# Redesigning a minibinder against a Cryomorphaceae Hpt domain-containing protein

The target is an Hpt domain-containing protein from Cryomorphaceae.

Target sequence: MKNQIIDIEGLRRLSGNDEAFISEILKLYTDQAAKDVIELENGSSLEDWNSVRFVVHRMRSSAVPLGLKDLVVLLKKVEMKLKEDIYENVQSEIEKIIAISKHAIDDAKHQLSLTSA

Starting binder: DEFERARSAIRKAAEKALAAGRISAKDADWILEYAEKLIKILRKRPPPAREQQLEFIIFQFSVFLDDDDDDEDDDEAAFLLRRLRRR

Co-folded model of the target and the binder:
């Protein structure tokens, strides 16, 4: 599977080429995204759509700076559906969100391991 | 100083969103806690990069707190990246 989905060059541009800042941002992301995935799993299984809507909204703000375009599109789609009380296919879309988020967490951890050399 | 200004702005926006019912009290606590982590990281950075990094942090929270997304075909990720790349 292709491993890199985080836009590392974008982060370098956003940070003024500050590798230490980038590492701290990636660490914060991995910690927060792991919690978000758990909250999505719990909210989806309980059909607590108000909580799910808030979590996907929060996840979007974290995903945008990392250039995770496919994830941002899905997060926006689910948030808009839930605002309109449309639940068709939402469970499968949440599963995709979770899969991409886990991939992004793995990519962030990989990038962090490269900077510790 | 710029860190206190940023902290105050984030706190005020979170309180406004909470009062409007857009976020929960738990989420307001999360935003404030997360902002403190970012400010601690930023405070350790040299001034030239710091201003750009502060702008990045403020934008991340503005996306969260001003959330009614009615952008058409341009998503927020593409808009942000275009603005920041032109600097």
């Amino acid at each position: 599977m292709k491993n890199q989905i985080i836009d590392i060059e974008g982060l370098r541009r956003l940070s003024g080429n500050d590798e230490a800042f980038i590492s701290e941002i990636l660490k914060l992301y991995t910690d927060q995204a792991a919690k978000d995935v758990i909250e999505l799993e719990n909210g989806s299984s309980l059909e607590d759509w108000n909580s799910v809507r808030f979590v996907v909204h929060r996840m979007r703000s974290s995903a945008v700076p990392l250039g995770l375009k496919d994830l941002v599109v899905l997060l926006k789609k689910v948030e808009m559906k839930l605002k309109e009380d449309i639940y068709e296919n939402v469970q499968s879309e949440i599963e995709k969100i979770i899969a991409i988020s886990k991939h992004a967490i793995d990519d962030a951890k990989h990038q962090l391991s490269l900077t510790s050399a | 100083d710029e860190f206190e200004r940023a902290r105050s702005a984030i706190r005020k926006a979170a309180e406004k969103a909470l009062a409007a019912g857009r976020i929960s009290a738990k989420d307001a606590d999360w935003i404030l806690e997360y902002a403190e982590k970012l400010i601690k990281i930023l405070r350790k950075r040299p001034p030239p990069a710091r201003e750009q990094q502060l702008e990045f942090i403020i934008f991340q929270f503005s996306v969260f707190l001003d959330d009614d997304d009615d952008d058409e075909d341009d998503d927020e990720a593409a808009f942000l990246l275009r603005r920041l790349r032109r600097r």

Every structure and outcome here is a computed prediction, and no affinity has been measured.

## 1. Y34R and F59W

Replacing Y34 in binder helix 2 and F59 in helix 3 improves predicted binding. R34 rests against target L28, as the tyrosine did. F59 only grazed target V64, whereas the larger W59 packs against V64 and P65. Fuller coverage of that hydrophobic patch is a plausible explanation, though the replacements are not tested separately. This variant becomes the template.

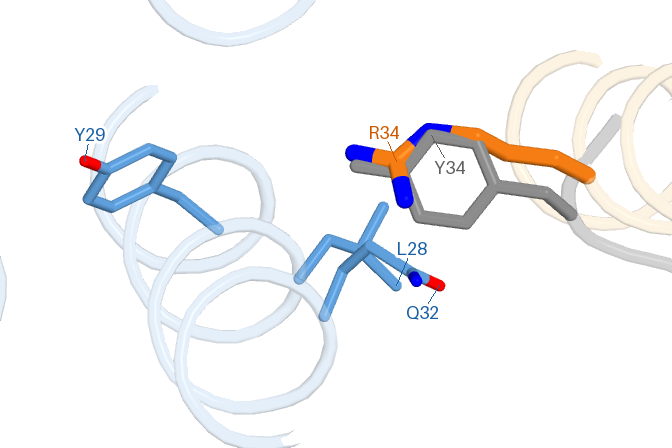
Y34R near target L28, Y29 and Q32, with the old side chain gray, the new one orange and target residues blue. These views use one predicted model apiece and draw its polar contacts as dashes; the text counts only contacts that most of the models share.

## 2. L38N and F64L

With L38N in helix 2 and F64L in helix 3, the binder is predicted to bind more weakly. L38 packed against target L28, but the polar asparagine hardly reaches L28 or I25. L64 preserves the phenylalanine's backbone hydrogen bond to target H57 and its packing on H57, R58 and S61. The clearer loss is therefore at position 38, although the smaller side chain at 64 may also matter. The template stays.

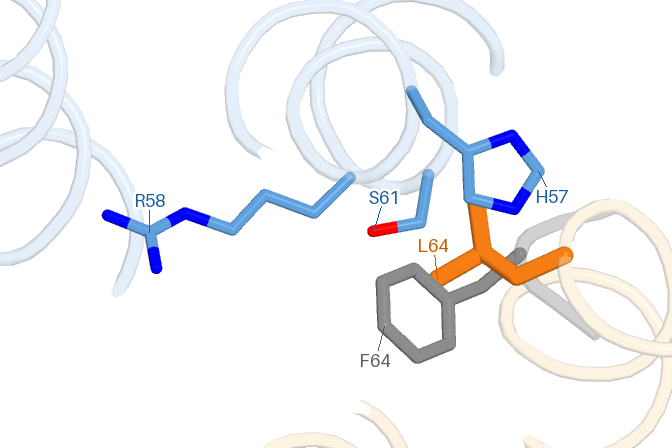
F64L beside target H57, R58 and S61.

## 3. W30Y and Q52F

Predicted binding is greatly reduced by W30Y in helix 2 with Q52F in helix 3. In the template, W30 hydrogen-bonds to target Q32 and lies against Q32 and R58, while Q52 hydrogen-bonds to the backbone of target R13. The variant cannot be placed reliably, so its new contacts are unknown, and it is dropped.

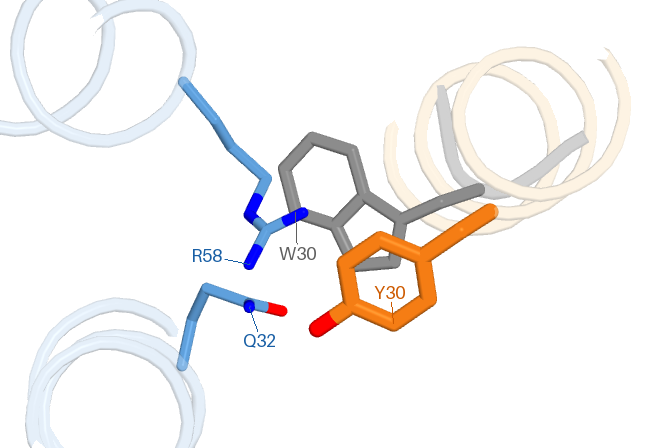
W30Y near target Q32 and R58, with the variant laid onto the template's pose.

## 4. A49S and D69N

The variant carrying A49S in helix 3 and D69N in the following loop is predicted to bind far more weakly. Both original residues are peripheral, with A49 brushing target S15 and G16, and D69 brushing target K76. No dependable complex emerges, and such light contacts do not explain so large a drop. Neither replacement is kept.

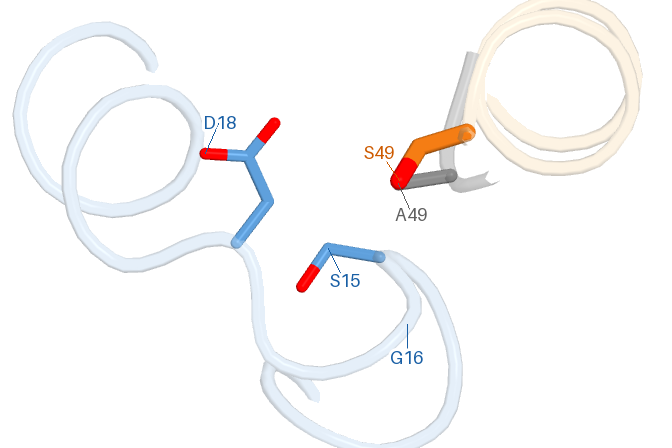
A49S near target S15, G16 and D18.

## 5. S24T, W30Y and R34Y

Combining S24T, in the loop before helix 2, with W30Y and R34Y in that helix leaves predicted binding about the same. T24 loses the serine's contact with target F54. Y30 still packs on target Q32 and R58, without the hydrogen bond, and Y34 takes over the contact with L28. Tyrosine thus seems acceptable at 30, which suggests that Q52F was the larger problem in variant 3. The template is retained.

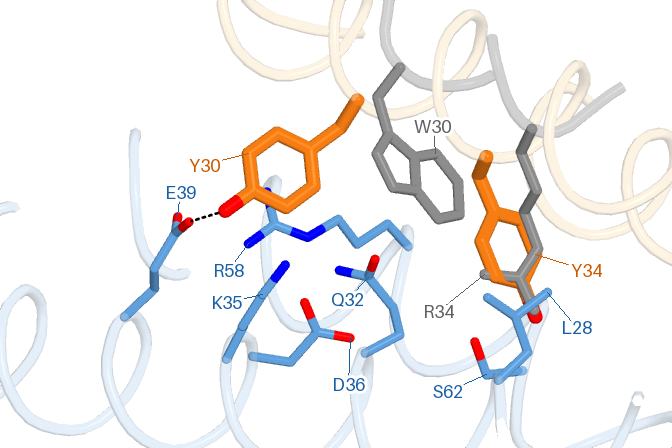
W30Y and R34Y among target residues including L28, Q32 and R58.

## 6. D68V

On its own, D68V in the loop after helix 3 reduces predicted binding. Neither aspartate nor valine holds a steady contact with the target here, and the binder adopts a different pose. Local contacts do not account for the result, and the template stands.

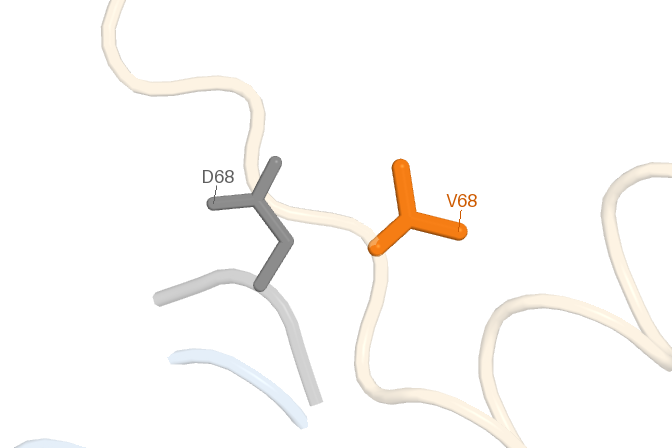
D68V with the old binder laid onto the new pose and no target residue close enough to draw.

## 7. R22Q and Q53L

Predicted binding falls sharply with R22Q, in the loop before helix 2, and Q53L in helix 3. R22 only skims target F54 and H57. Q53 is much more engaged, hydrogen-bonding to target D18 and the S15 backbone while packing on both residues and F21. Leucine cannot make those side-chain hydrogen bonds, so it is the likelier cause, but the variant's placement is too uncertain to check. It is set aside.

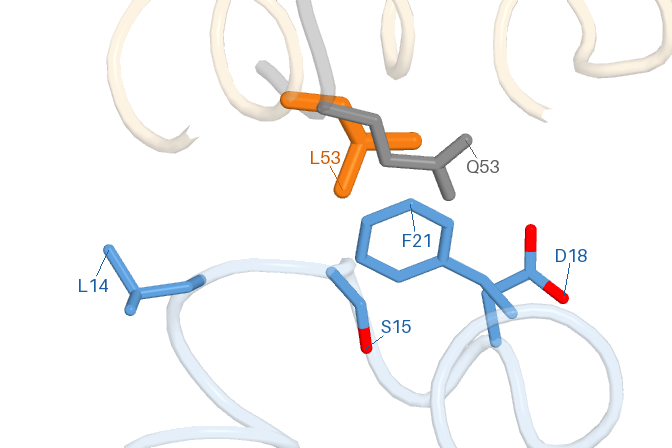
Q53L beside target L14, S15, D18 and F21.

## 8. D27L and W30N

Two helix 2 replacements, D27L and W30N, give a binder predicted to bind much more weakly. D27 forms a salt bridge with target R58, and W30 covers R58 and Q32. The pair removes both the charge and the aromatic face that meet this arginine, which may be why no reliable pose is found. The template is unchanged.

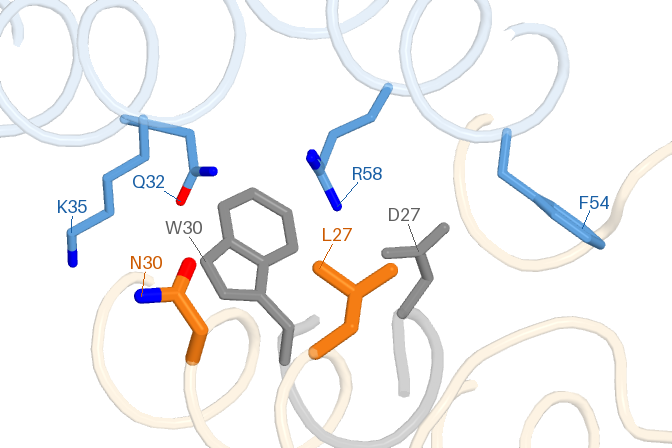
W30N and D27L near target Q32, K35, F54 and R58.

## 9. Q52A and V63L

Predicted binding is essentially unchanged by Q52A and V63L, both in helix 3. A52 gives up the hydrogen bond to the target R13 backbone and only grazes L14. L63 packs on target S61 and V64, as valine did. The Q52 hydrogen bond appears dispensable in this setting, so the trouble in variant 3 may have been phenylalanine's bulk. The template stays.

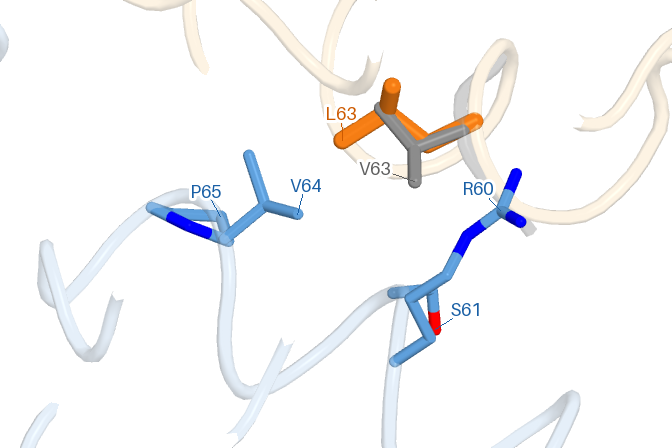
V63L beside target R60, S61, V64 and P65.

## 10. S24T

Tested alone, the loop replacement S24T makes no appreciable difference to predicted binding. Serine packs against target F54, while threonine makes only glancing contact. In agreement with variant 5, this contact seems to contribute little, and S24 remains.

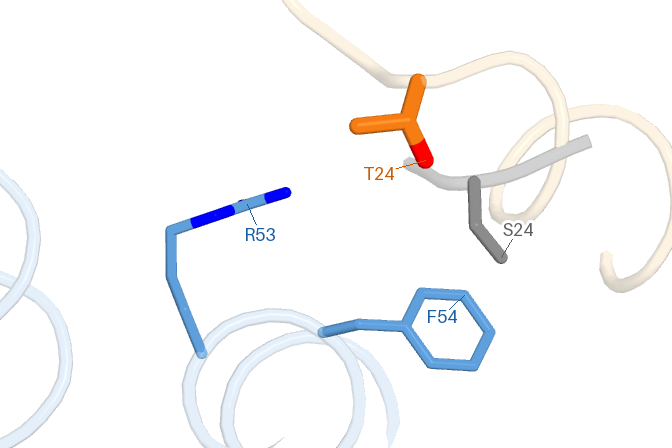
S24T near target R53 and F54.

## 11. L38R

The single replacement L38R in helix 2 greatly reduces predicted binding. L38 sits against target L28, near F21 and I25, and the arginine variant has no trustworthy pose. A long, charged side chain probably fits poorly on this hydrophobic surface. Together with the asparagine in variant 2, this argues for a nonpolar residue here, and leucine is kept.

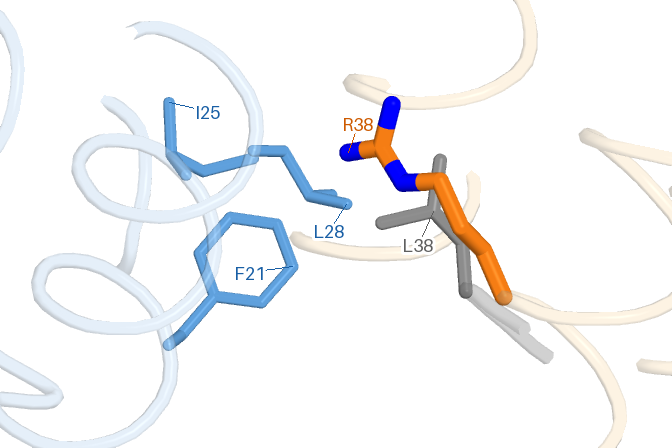
L38R facing target F21, I25 and L28.

## 12. F56M and D75W

With F56M in helix 3 and D75W in the loop before helix 4, predicted binding stays about level. F56 spans target L11, L14, F21, I25 and P65, whereas methionine retains only L14 and F21. D75 merely brushed target K69, but W75 packs on L14, V64 and P65, while binder W59 loses its hold on the latter two. The new tryptophan may compensate for packing lost elsewhere, so M56 is not necessarily harmless. Neither replacement is carried forward.

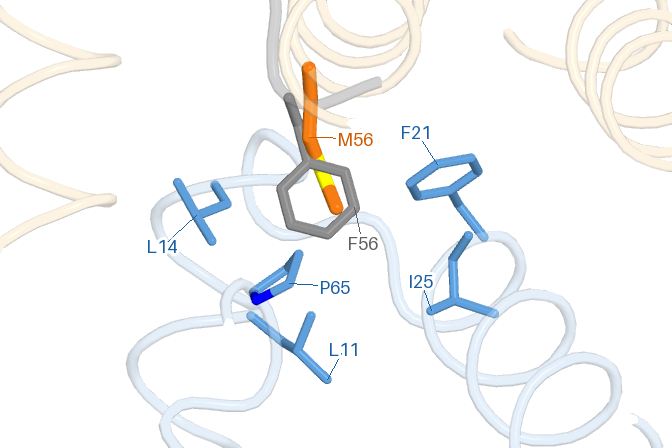
F56M among target L11, L14, F21, I25 and P65.

## 13. K26R and Q60E

The binder is predicted to bind more tightly with K26R in helix 2 and Q60E in helix 3. K26 had no steady partner, but R26 hydrogen-bonds to target S51 and packs on F54, as an arginine's flat guanidinium group is well suited to do. Position 60 shifts its contact from target P65 to S61. Binder W30 also gains F54, though its hydrogen bond to Q32 and the salt bridge from binder D27 to target R58 are lost. Better coverage of F54 may explain the gain, but the credit belongs to the pair. This is the new template.

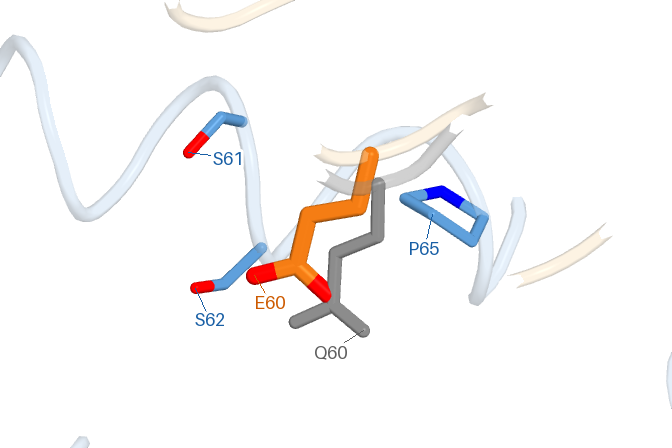
Q60E beside target S61, S62 and P65.

## 14. Q52N and Q53A

Shortening neighboring helix 3 residues, through Q52N and Q53A, reduces predicted binding. Q52 hydrogen-bonded to the backbone of target R13 and L14, and N52 bonds to the S15 backbone instead. A53 still packs on target F21 but loses the hydrogen bonds to S15 and D18. Since alanine was tolerated at 52 and variant 7 also suffered on losing Q53, position 53 is the more probable cause. Both glutamines stay.

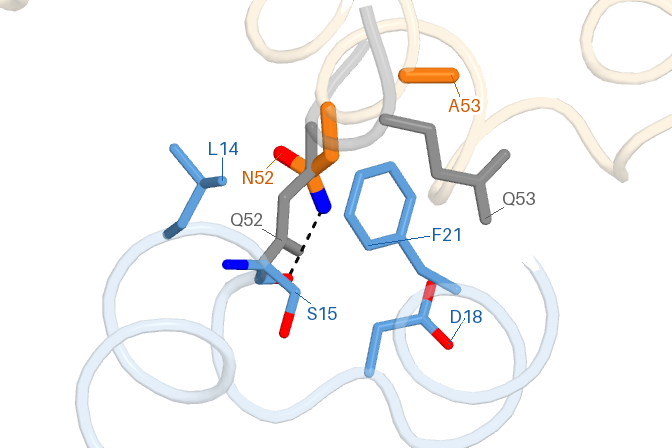
Q52N and Q53A near target L14, S15, D18 and F21, with the old binder laid onto the new pose.

## 15. R45L and V63T

A large loss of predicted binding follows R45L, in the loop after helix 2, with V63T in helix 3. R45 forms a salt bridge with target D18 and lies against F21, while V63 packs on target S61 and V64. Leucine removes the charge, and threonine brings a hydroxyl to a partly nonpolar contact. Either could be responsible, and the variant cannot be positioned with confidence. The template holds.

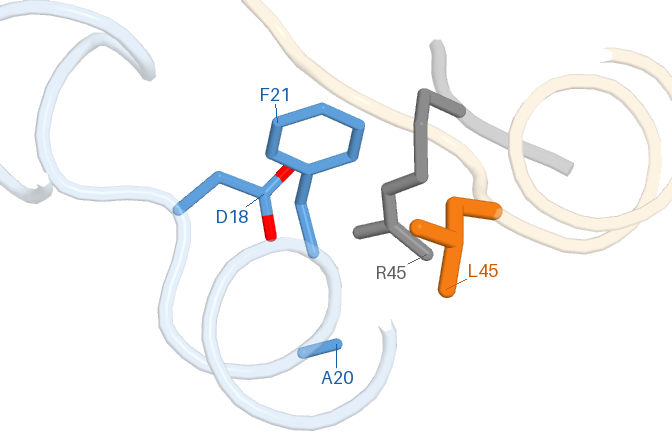
R45L near target D18, A20 and F21.

## 16. D27E

Lengthening one helix 2 side chain with D27E improves predicted binding. In the current template, D27 forms a salt bridge with target R53. E27 packs on target F54 and H57 instead, and binder E60 picks up target S62. The extra methylene presumably lets the side chain lie along these rings, in a contact worth more than the salt bridge. The template now carries E27.

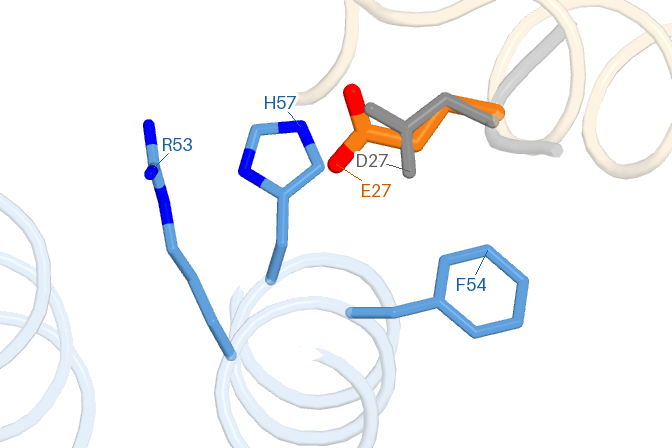
D27E beside target R53, F54 and H57.

## 17. D66S, D68V and D69E

Together, D66S, D68V and D69E in the loop after helix 3 are predicted to make the binder bind more tightly. Of the original aspartates, only D68 came near the target, grazing K76. Now S66 brushes target H57, V68 packs on R60, E79 and M80, and E69 forms a salt bridge with K83, despite lying near the like-charged E84. Binder D74 and E76 also gain salt bridges, to target K76 and R13 respectively. D68V alone was unfavorable on an earlier template, so its value probably depends on its surroundings. All three are kept.

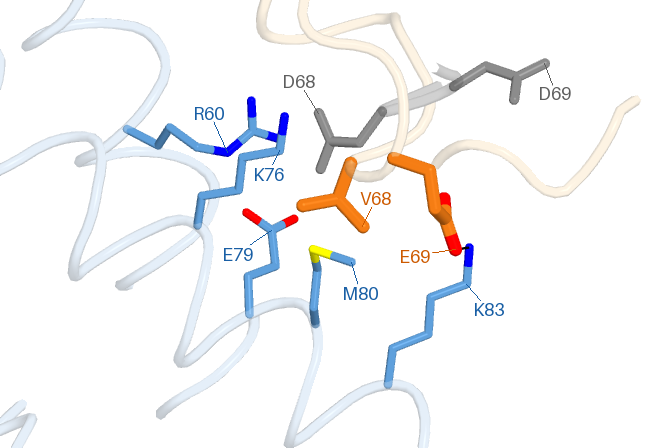
D68V and D69E near target R60, K76, E79, M80 and K83, with the old binder laid onto the new pose.

## The resulting design

Variant 17 is the best overall, carrying K26R, D27E, Y34R, F59W, Q60E, D66S, D68V and D69E. Its interface is modelled with confidence, and it is predicted to bind far more tightly than the starting design.

Final binder: DEFERARSAIRKAAEKALAAGRISAREADWILERAEKLIKILRKRPPPAREQQLEFIIWEFSVFLSDVEDDEDDDEAAFLLRRLRRR

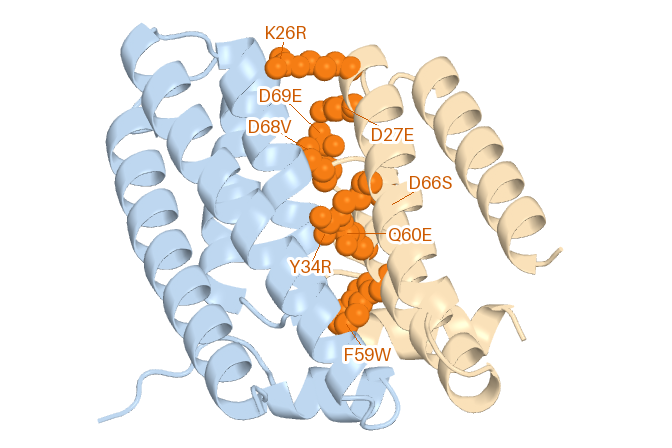
The final complex, with the target pale blue, the binder pale orange and side chains that differ from the start as orange spheres.

## What this target wants from a binder

The predictions favor nonpolar coverage of the target's hydrophobic surface. Binder L38 and I41 meet target L28 and F21, while F56 and W59 spread across L14, P65 and their neighbors. Position 63 accepts valine or leucine, and F64 lies against target H57, R58 and S61. Along helix 2, the favored arrangement is an aromatic residue at 30 against target Q32 and R58, with the long side chains of R26 and E27 on target F54.

At the edges, the predictions favor matched polar groups. Binder Q53 and R45 both engage target D18, and the loop after helix 3 does best with V68 against target M80 and acidic residues facing K76 and K83.

The clearest thing to avoid is arginine at 38, and asparagine there also looks unfavorable. Paired replacements further caution against phenylalanine at 52, a nonpolar residue at 53, removing the charge and ring at 27 and 30 together, and combining R45L with V63T. Even peripheral changes need checking, since A49S with D69N costs much of the predicted binding, and V68 is favored only in combination.